Biochemist: The target is an F-box domain-containing protein from Digenea, the parasitic flukes. The nanobody covers a patch that runs from nonpolar and aromatic helix residues onto strands and loops carrying arginines, aromatics and an acidic residue. Numbering is sequential along each chain.

Target: MITRLPDKLLLRVFAYLSHVELCTIARVCKQWRRLAYDSSLWQALNLRLEYGGIFVRSIDDLLNLIHQRSGSGLRRIELSSDFITIPVLEELGNRCPSLRSLTLDFSNAMQLHDFNELAAFPSSLHYLCICLSDVIFMEGLMRKIYSCLSSVEILHLIGKFCWTVSGSNMND

Starting nanobody: QVQLVESGGGLVQPGRSLRLSCAASGYTFNIFLRAWYRQAPGKQRELVASIFSDGLTHYADSVKGRFTISRDNGKNTVYLQMNSLKPEDTAVYYCNVDFGDYWGQGTQVTVSS

Co-folded model of the target and the binder:
């Protein structure tokens, strides 16, 4: 094997692959690993396994994934309840200025979440989706999120009833 | 690179209809949201209608019941059916994908008597 394919051609081919497939082909060689982890392929992350997301073991591994693969260009992230934590949200607020779409899926949460000490939150969101659970809904959460959201065009609340609010009507 | 090409605009009388089309290229996979925006002279660009990958739609209050967004997944095309047009609908209409920074030239819609 003496001749490698050009980086531009490979990157165009890799853009058709899922993140699971990209992780698989990253094992082929150093060139393919570098290109499969090119940040342009990692601008939308889905951590919700039941909706086709990727498996991540821990909060530290997620923070490393964001830092090393997505970088400052991350545009969309979907978080399952295990990852909706102050460290993760602050990382998104401090290091992901391009983030436009955020999904916070609390539907499987088993305990209360307290965000009163949250110091940073993504400030340039256009879309925010919150999947609610009876266990974790707190008035303080919505007020904290709302006070940080000046750019949201669509707020999507999902619980027993689907609730959608446009930017012209931000009352929940 | 993303390319967005809008078409279907024109001059029409109040109460008439137009259908806008947008062809997108360079975003053939994993598109989360397709949207129509409009910008009237001297005003900021505003969201008019959006359609999510699961088919859920959103509309600005000013166009609810009059405009319908739809898509053709096979052609990577999004449409805006605009009925009962009013002078205040006069604007350049733009499509956009996933709240992206890339914008086409847009298509002019003018509603006047």
């Amino acid at each position: 094997m003496i001749t490698r394919l050009p980086d531009k051609l490979l990157l165009r081919v890799f853009a058709y692959l899922s993140h699971v497939e990209l992780c698989t082909i990253a094992r082929v060689c150093k060139q393919w690993r570098r290109l499969a982890y090119d940040s342009s392929l990692w601008q939308a992350l889905n951590l919700r396994l039941e909706y086709g997301g990727i498996f991540v073991r821990s909060i530290d591994d997620l923070l490393n994934l964001i830092h090393q693969r997505s970088g400052s260009g991350l545009r969309r992230i979907e978080l399952s309840s295990d990852f909706i934590t102050i460290p993760v949200l602050e990382e998104l607020g401090n290091r992901c200025p391009s983030l436009r779409s955020l999904t916070l899926d609390f539907s499987n949460a088993m305990q209360l979440h307290d965000f009163n000490e949250l110091a940073a939150f993504p400030s340039s969101l256009h879309y925010l989706c919150i999947c609610l659970s009876d266990v974790i809904f707190m008035e303080g959460l919505m007020r904290k999120i709302y006070s940080c959201l000046s750019s949201v065009e669509i707020l999507h609340l999902i619980g027993k009833f689907c609730w959608t609010v446009s930017g012209s009507n931000m009352n929940d | 690179q993303v390319q967005l090409v809008e078409s279907g605009g024109g001059l029409v009388q109040p109460g008439r209809s137009l259908r806008l089309s947008c062809a997108a290229s360079g975003y053939t996979f994993n598109i989360f949201l397709r949207a129509w925006y409009r910008q009237a002279p001297g005003k900021q660009r505003e969201l008019v209608a959006s359609i999510f990958s699961d088919g859920l739609t959103h509309y600005a209050d000013s166009v609810k019941g009059r405009f319908t967004i739809s898509r053709d997944n096979g052609k990577n095309t999004v449409y805006l059916q605009m009925n009962s047009l009013k002078p205040e609908d006069t604007a350049v209409y733009y499509c956009n994908v996933d709240f992206g920074d890339y914008w086409g030239q847009g298509t002019q819609v003018t509603v006047s008597s």

Which residues make the contact?

Structural biologist: First, a caution: poses and rankings alike come from a structure prediction model, not from measurement, and real binding may differ. In the starting model, the binder's F29 (CDR1) lies against the target's Y16, and F32 (CDR1) against R76 and Y127. In CDR2, F52 meets the target's Y127 and I154, L56 meets H156, and H58 reaches I154 and T164. In CDR3, F99 nestles among the target's R100, H126, Y127 and E153, its backbone hydrogen-bonded to R75, while D101 forms salt bridges with R75 and R100. From the framework, Y37 hydrogen-bonds to the target's E153 and L47 rests on I154.

Biochemist: Trial 1 changes two CDR1 residues, Y27→W/F29→Y. What happens?

Structural biologist: Y27→W/F29→Y ranks better than the start, so both substitutions enter the baseline. Y27 had no lasting contact; W27 lies against the target's L11 and A15. Residue 29 trades Y16 for A15, and D101 loses its salt bridge with R75. Tryptophan's broad nonpolar surface probably helps on this helical patch, though the pair was never split.

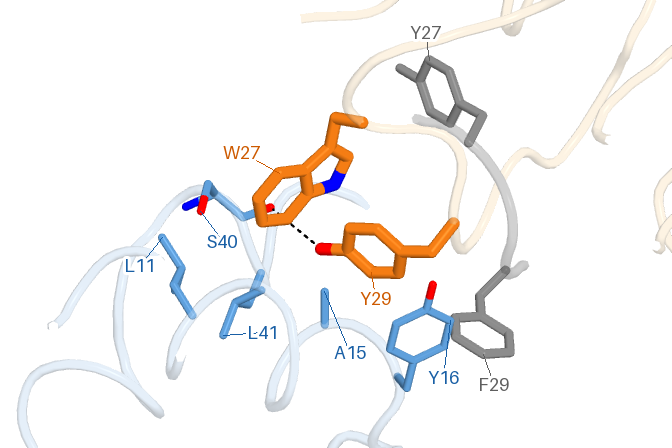
Y27→W/F29→Y near target residues L11, A15, Y16 and L41, with old side chains gray, new ones orange and the target blue. The close-ups each come from a single predicted structure, whose polar contacts are dashed; the text counts only contacts that most of the models share.

Biochemist: Trial 2 pairs a CDR2 substitution with one in CDR3: S50→A/G100→D. How does it rank?

Structural biologist: With S50→A/G100→D, predicted binding is improved, and both are carried forward. A50 merely grazes the target's I154, as S50 did. G100 had only brushed R75, whereas D100 forms a salt bridge with it; opposite charges plausibly account for some of the gain. H58 also picks up I154.

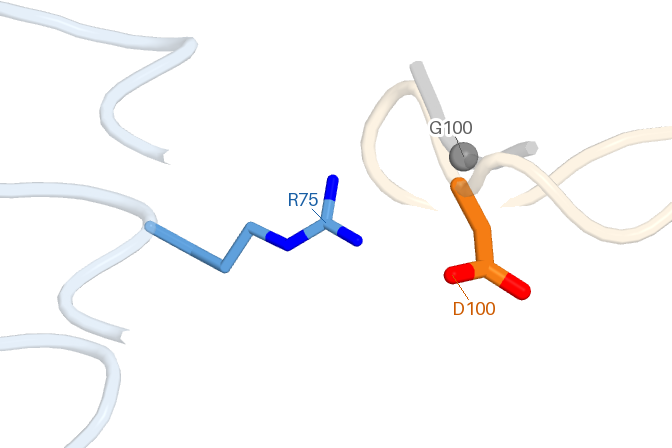
G100→D beside the target's R75.

Biochemist: Trial 3 is Y29→V/F99→Q, in CDR1 and CDR3. Does the baseline change?

Structural biologist: No. Y29→V/F99→Q ranks far worse, and the model no longer settles on a trustworthy pose. In the baseline, Y29 lies against the target's A15 and Y16, and F99 against R100, H126, Y127 and E153. Both substitutions give up an aromatic ring, which may be the problem, but the trial can't say which loss matters more.

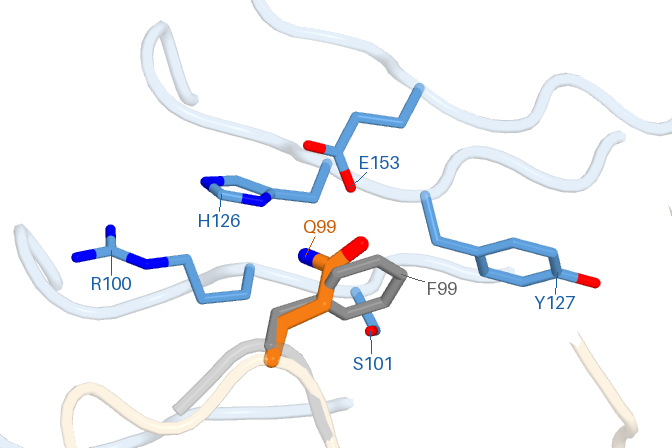
F99→Q laid onto the earlier design's pose, near the target's R100, H126, Y127 and E153.

Biochemist: Trial 4 keeps a ring at each position it alters: F52→Y/F99→H, in CDR2 and CDR3. What is the result?

Structural biologist: F52→Y/F99→H ranks far worse, so the baseline stays. Again the predicted pose can't be relied on. F52 had been touching the target's Y127, I154 and H156, and F99 its cluster around H126 and Y127. Both new side chains are more polar than phenylalanine, a possible reason for the drop.

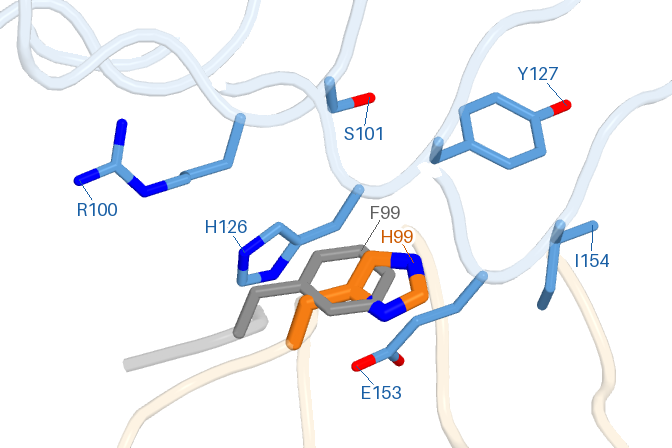
F99→H near the target's R100, H126, Y127, E153 and I154.

Biochemist: Trial 5 returns residue 29 to its starting identity and alters CDR2 as well: Y29→F/A50→G. Where does that land?

Structural biologist: Y29→F/A50→G ranks better and becomes the baseline. F29 keeps the target's A15 and Y16, while G50 gives up the faint touch on I154. The pose shifts: W27 gains R12 and H58 regains T164, but F99 leaves R100 and D100 loses its salt bridge with R75. With gains and losses mixed, the contacts don't show which substitution helps.

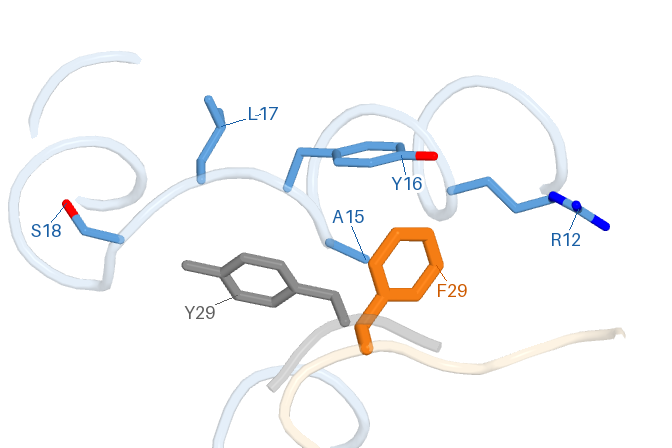
Y29→F near the target's R12, A15 and Y16.

Biochemist: Trial 6 is F32→L/D101→Y, in CDR1 and CDR3. What does the model give?

Structural biologist: Predicted binding is much reduced by F32→L/D101→Y, and neither is kept. F32 lies against the target's R76 and Y127, while D101 just skims R100; after the change, no dependable pose remains. The pair removes an aromatic ring and a negative charge near arginine, and either loss could contribute.

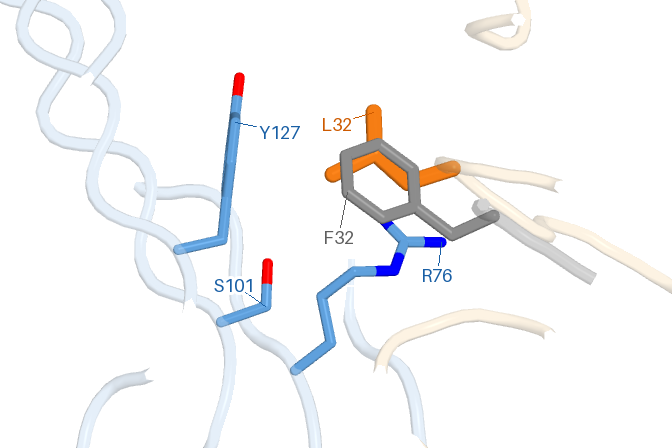
F32→L near the target's R76, S101 and Y127.

Biochemist: Trial 7 has F32→L again, now with a CDR3 partner: F32→L/D100→N. Is the outcome any different?

Structural biologist: It isn't: F32→L/D100→N also ranks far worse. This time there is a pose, and L32 still lies against the target's R76 and Y127, while N100 grazes R75 just as D100 did. The shifted pose even adds a D98 salt bridge with R76, plus backbone hydrogen bonds from N30 to R76 and F99 to R75. The listed contacts don't explain the drop.

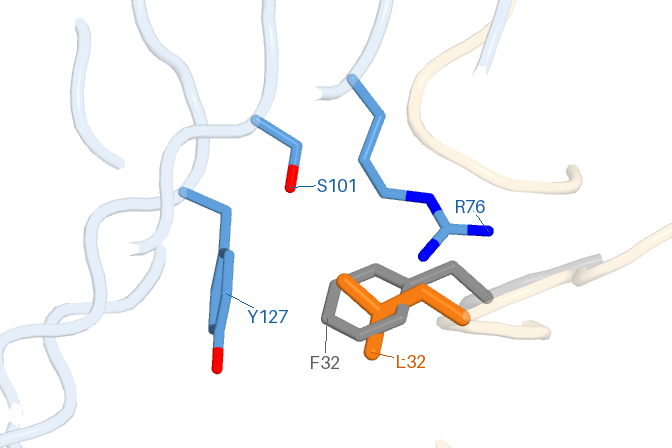
F32→L, as paired with D100→N, near the target's R76, S101 and Y127.

Biochemist: Trial 8 is F29→L/F99→P, in CDR1 and CDR3. How does that compare?

Structural biologist: F29→L/F99→P ranks far worse, and the baseline holds. F29's contacts with the target's A15 and Y16, and F99's with H126, Y127 and E153, can't be traced in any reliable pose. Leucine is nonpolar too, so if residue 29 is partly to blame, greasiness alone may not be enough there.

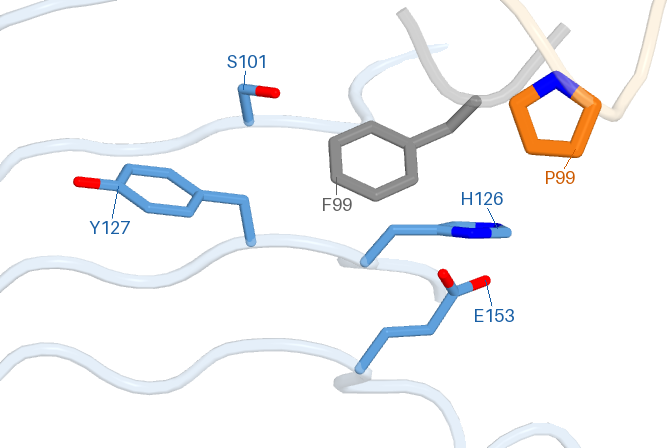
F99→P laid onto the earlier design's pose, near the target's H126, Y127 and E153.

Biochemist: Trial 9 adds a ring in CDR1 and removes one in CDR2: L33→F/F52→V. Which way does it go?

Structural biologist: Much worse for L33→F/F52→V, which is dropped. F33 now rests on the target's I154, which L33 only skimmed, and L56 gains H156. V52, however, keeps none of F52's contacts with Y127, I154 and H156. Valine is probably too small to replace phenylalanine here, and the new contacts don't compensate.

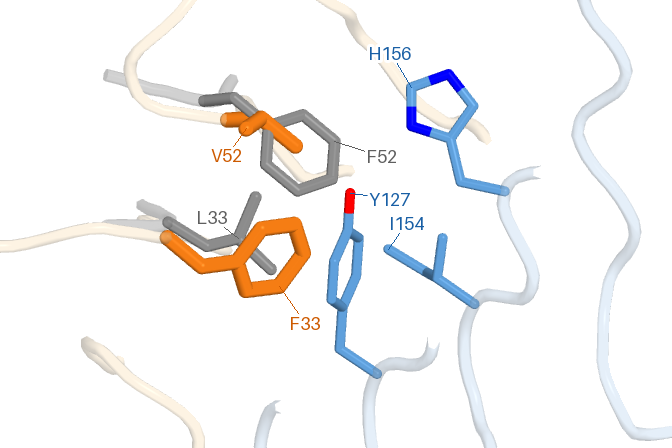
L33→F/F52→V near the target's Y127, I154 and H156.

Biochemist: Trial 10 alters neighbors in CDR3, F99→V/D100→K. What follows?

Structural biologist: F99→V/D100→K ranks far worse and isn't adopted; the model offers no pose worth trusting. F99 had the target's H126, Y127 and E153, and D100 lightly touched R75. The pair loses an aromatic ring and a negative charge near arginine, so the blame can't be assigned.

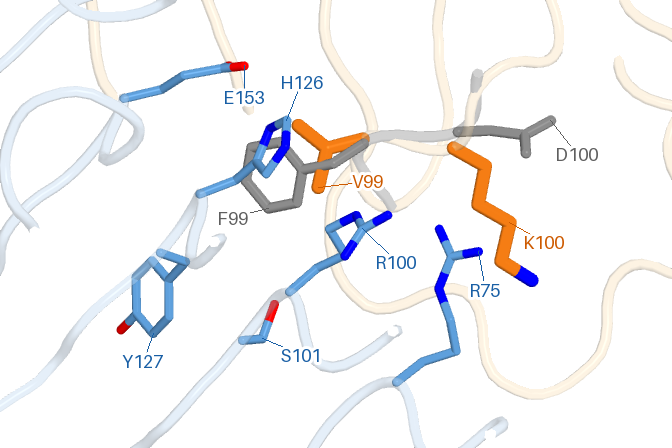
F99→V/D100→K laid onto the earlier design's pose, near the target's R75, H126, Y127 and E153.

Biochemist: Trial 11 puts polar side chains in CDR1 and CDR2: F29→N/F52→D. Do new hydrogen bonds form, and how does it rank?

Structural biologist: F29→N/F52→D ranks far worse, although hydrogen bonds do form. N29 bonds to the backbone of the target's A15 and Y16, and D52 to Y127, but D52 gives up I154 and H156. In the shifted pose W27 also leaves R12 and L41, and H58 leaves T164. Polar groups seem a poor exchange for nonpolar contact here.

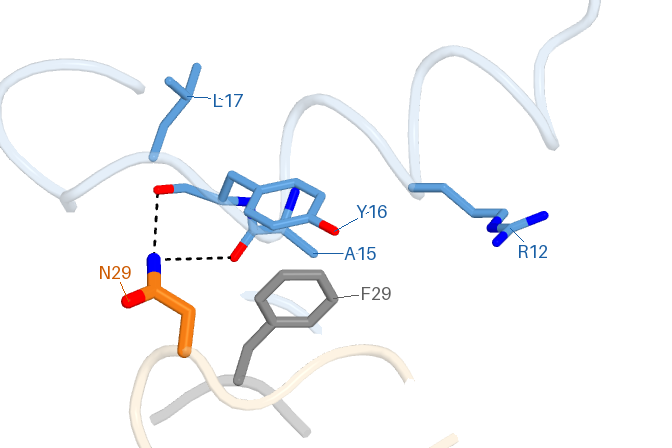
F29→N near the target's R12, A15 and Y16.

Biochemist: Trial 12 is F52→Y/F99→L, again spanning CDR2 and CDR3. What does it show?

Structural biologist: F52→Y/F99→L leaves predicted binding much reduced, so the baseline is unchanged. No believable pose survives to show what becomes of F52's contacts with the target's Y127, I154 and H156, or F99's with H126, Y127 and E153. Leucine is nonpolar but lacks a ring, which may matter at residue 99.

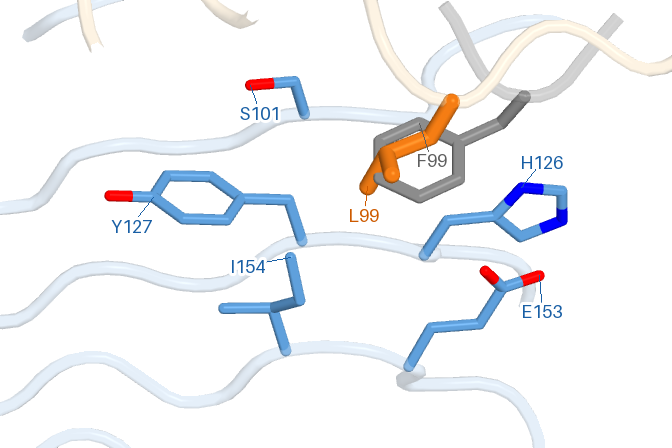
F99→L near the target's H126, Y127, E153 and I154.

Biochemist: Trial 13 brings a positive charge into CDR1 and removes a negative one from CDR3: L33→R/D100→G. How does it fare?

Structural biologist: L33→R/D100→G ranks far worse and goes no further. R33 only grazes the target's E153 and I154, despite its charge being opposite to E153's, and G100 still brushes R75. The pose shifts, with W27 trading L41 for Y16 and F29 losing Y16. Yet F99 gains I154 and D101 a salt bridge with R75, so the contacts don't settle the cause.

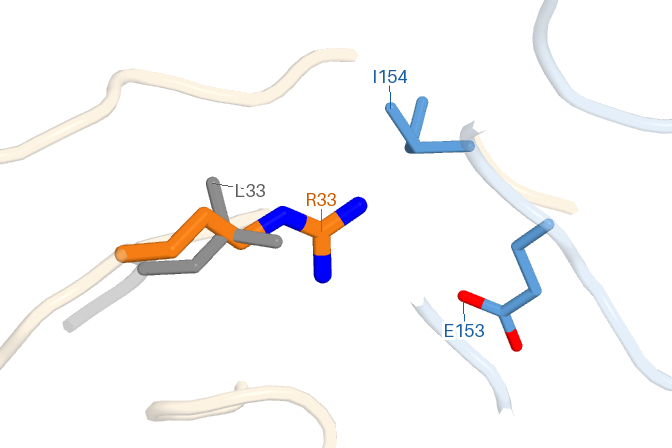
L33→R near the target's E153 and I154.

Biochemist: Trial 14 replaces two CDR1 phenylalanines, F29→M/F32→N. What is the effect?

Structural biologist: F29→M/F32→N ranks far worse, and both phenylalanines stay. M29 keeps the target's Y16 but loses A15; N32 keeps R76 but loses Y127; W27 leaves L41. The shifted pose adds a D98 salt bridge with R76, an N30 backbone hydrogen bond to R76, and L56 against H156. Those additions apparently don't make up for the lost aromatic surface.

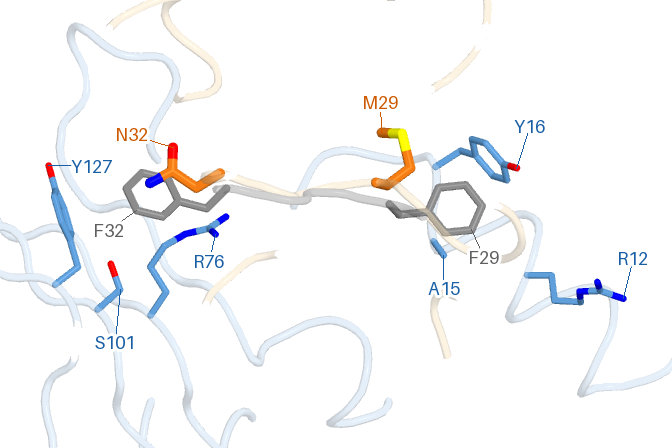
F29→M/F32→N near the target's A15, Y16, R76 and Y127.

Biochemist: Trial 15 is L33→V/F99→H, in CDR1 and CDR3. And the ranking?

Structural biologist: Far worse for L33→V/F99→H, so it is set aside, once more without a pose to rely on. L33 barely reached the target's I154, whereas F99 had H126, Y127 and E153. Histidine has a ring but is more polar, which may suit this spot poorly.

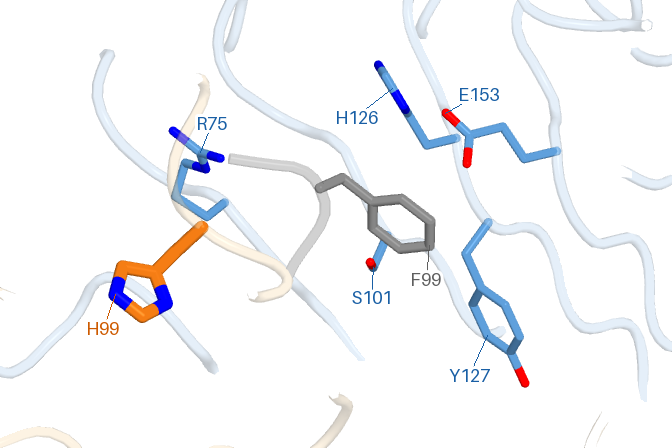
F99→H laid onto the earlier design's pose, near the target's R75, H126, Y127 and E153.

Biochemist: Trial 16 is L33→K/D100→Y, also in CDR1 and CDR3. What does it do?

Structural biologist: L33→K/D100→Y ranks far worse, and the pose is lost. Both original residues made only light contact, L33 with the target's I154 and D100 with R75, so those touches don't explain so large a drop.

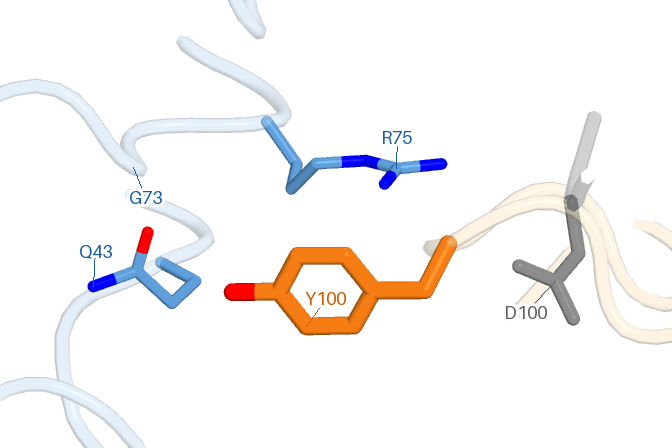
D100→Y laid onto the earlier design's pose, near the target's Q43, G73 and R75.

Biochemist: That was the last trial. Which design stands, and what does its interface look like?

Structural biologist: The baseline from trial 5 is the overall best, ranking far better than the start. It differs by Y27→W, S50→G and G100→D, with F29 back in place.

Best design: QVQLVESGGGLVQPGRSLRLSCAASGWTFNIFLRAWYRQAPGKQRELVAGIFSDGLTHYADSVKGRFTISRDNGKNTVYLQMNSLKPEDTAVYYCNVDFDDYWGQGTQVTVSS

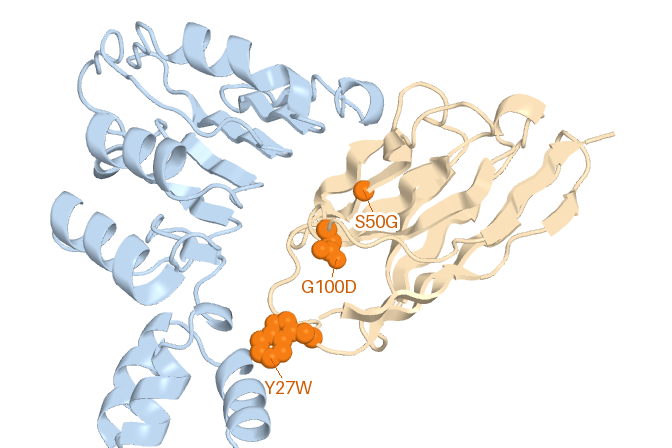
The whole final complex, target pale blue and binder pale orange, with side chains that differ from the start as orange spheres.

Biochemist: What, then, does this target want from a binder?

Structural biologist: The predictions favor a nonpolar, largely aromatic face. In CDR1, W27 lies against the target's L11, R12, A15 and L41, F29 against A15 and Y16, and F32 against R76 and Y127. F52 covers Y127, I154 and H156, and F99 covers H126, Y127 and E153. Around them, H58 and L47 rest on I154, Y37 hydrogen-bonds to E153, Q44 hydrogen-bonds to D172, and the D98 backbone hydrogen-bonds to R75.

Biochemist: And what should a designer avoid?

Structural biologist: The predictions favor keeping phenylalanine at 32, 52 and 99: every replacement tried there sits in a pair that ranks far worse, whether polar or nonpolar. At 29, tyrosine appears in a better-ranked pair, but valine, leucine, asparagine and methionine don't. Leucine at 33 and aspartate at 100 are also best left alone, though their light contacts don't show why. Residue 50 accepts small side chains, alanine and then glycine. Since every trial changed two residues, these are leanings for each position, not proof.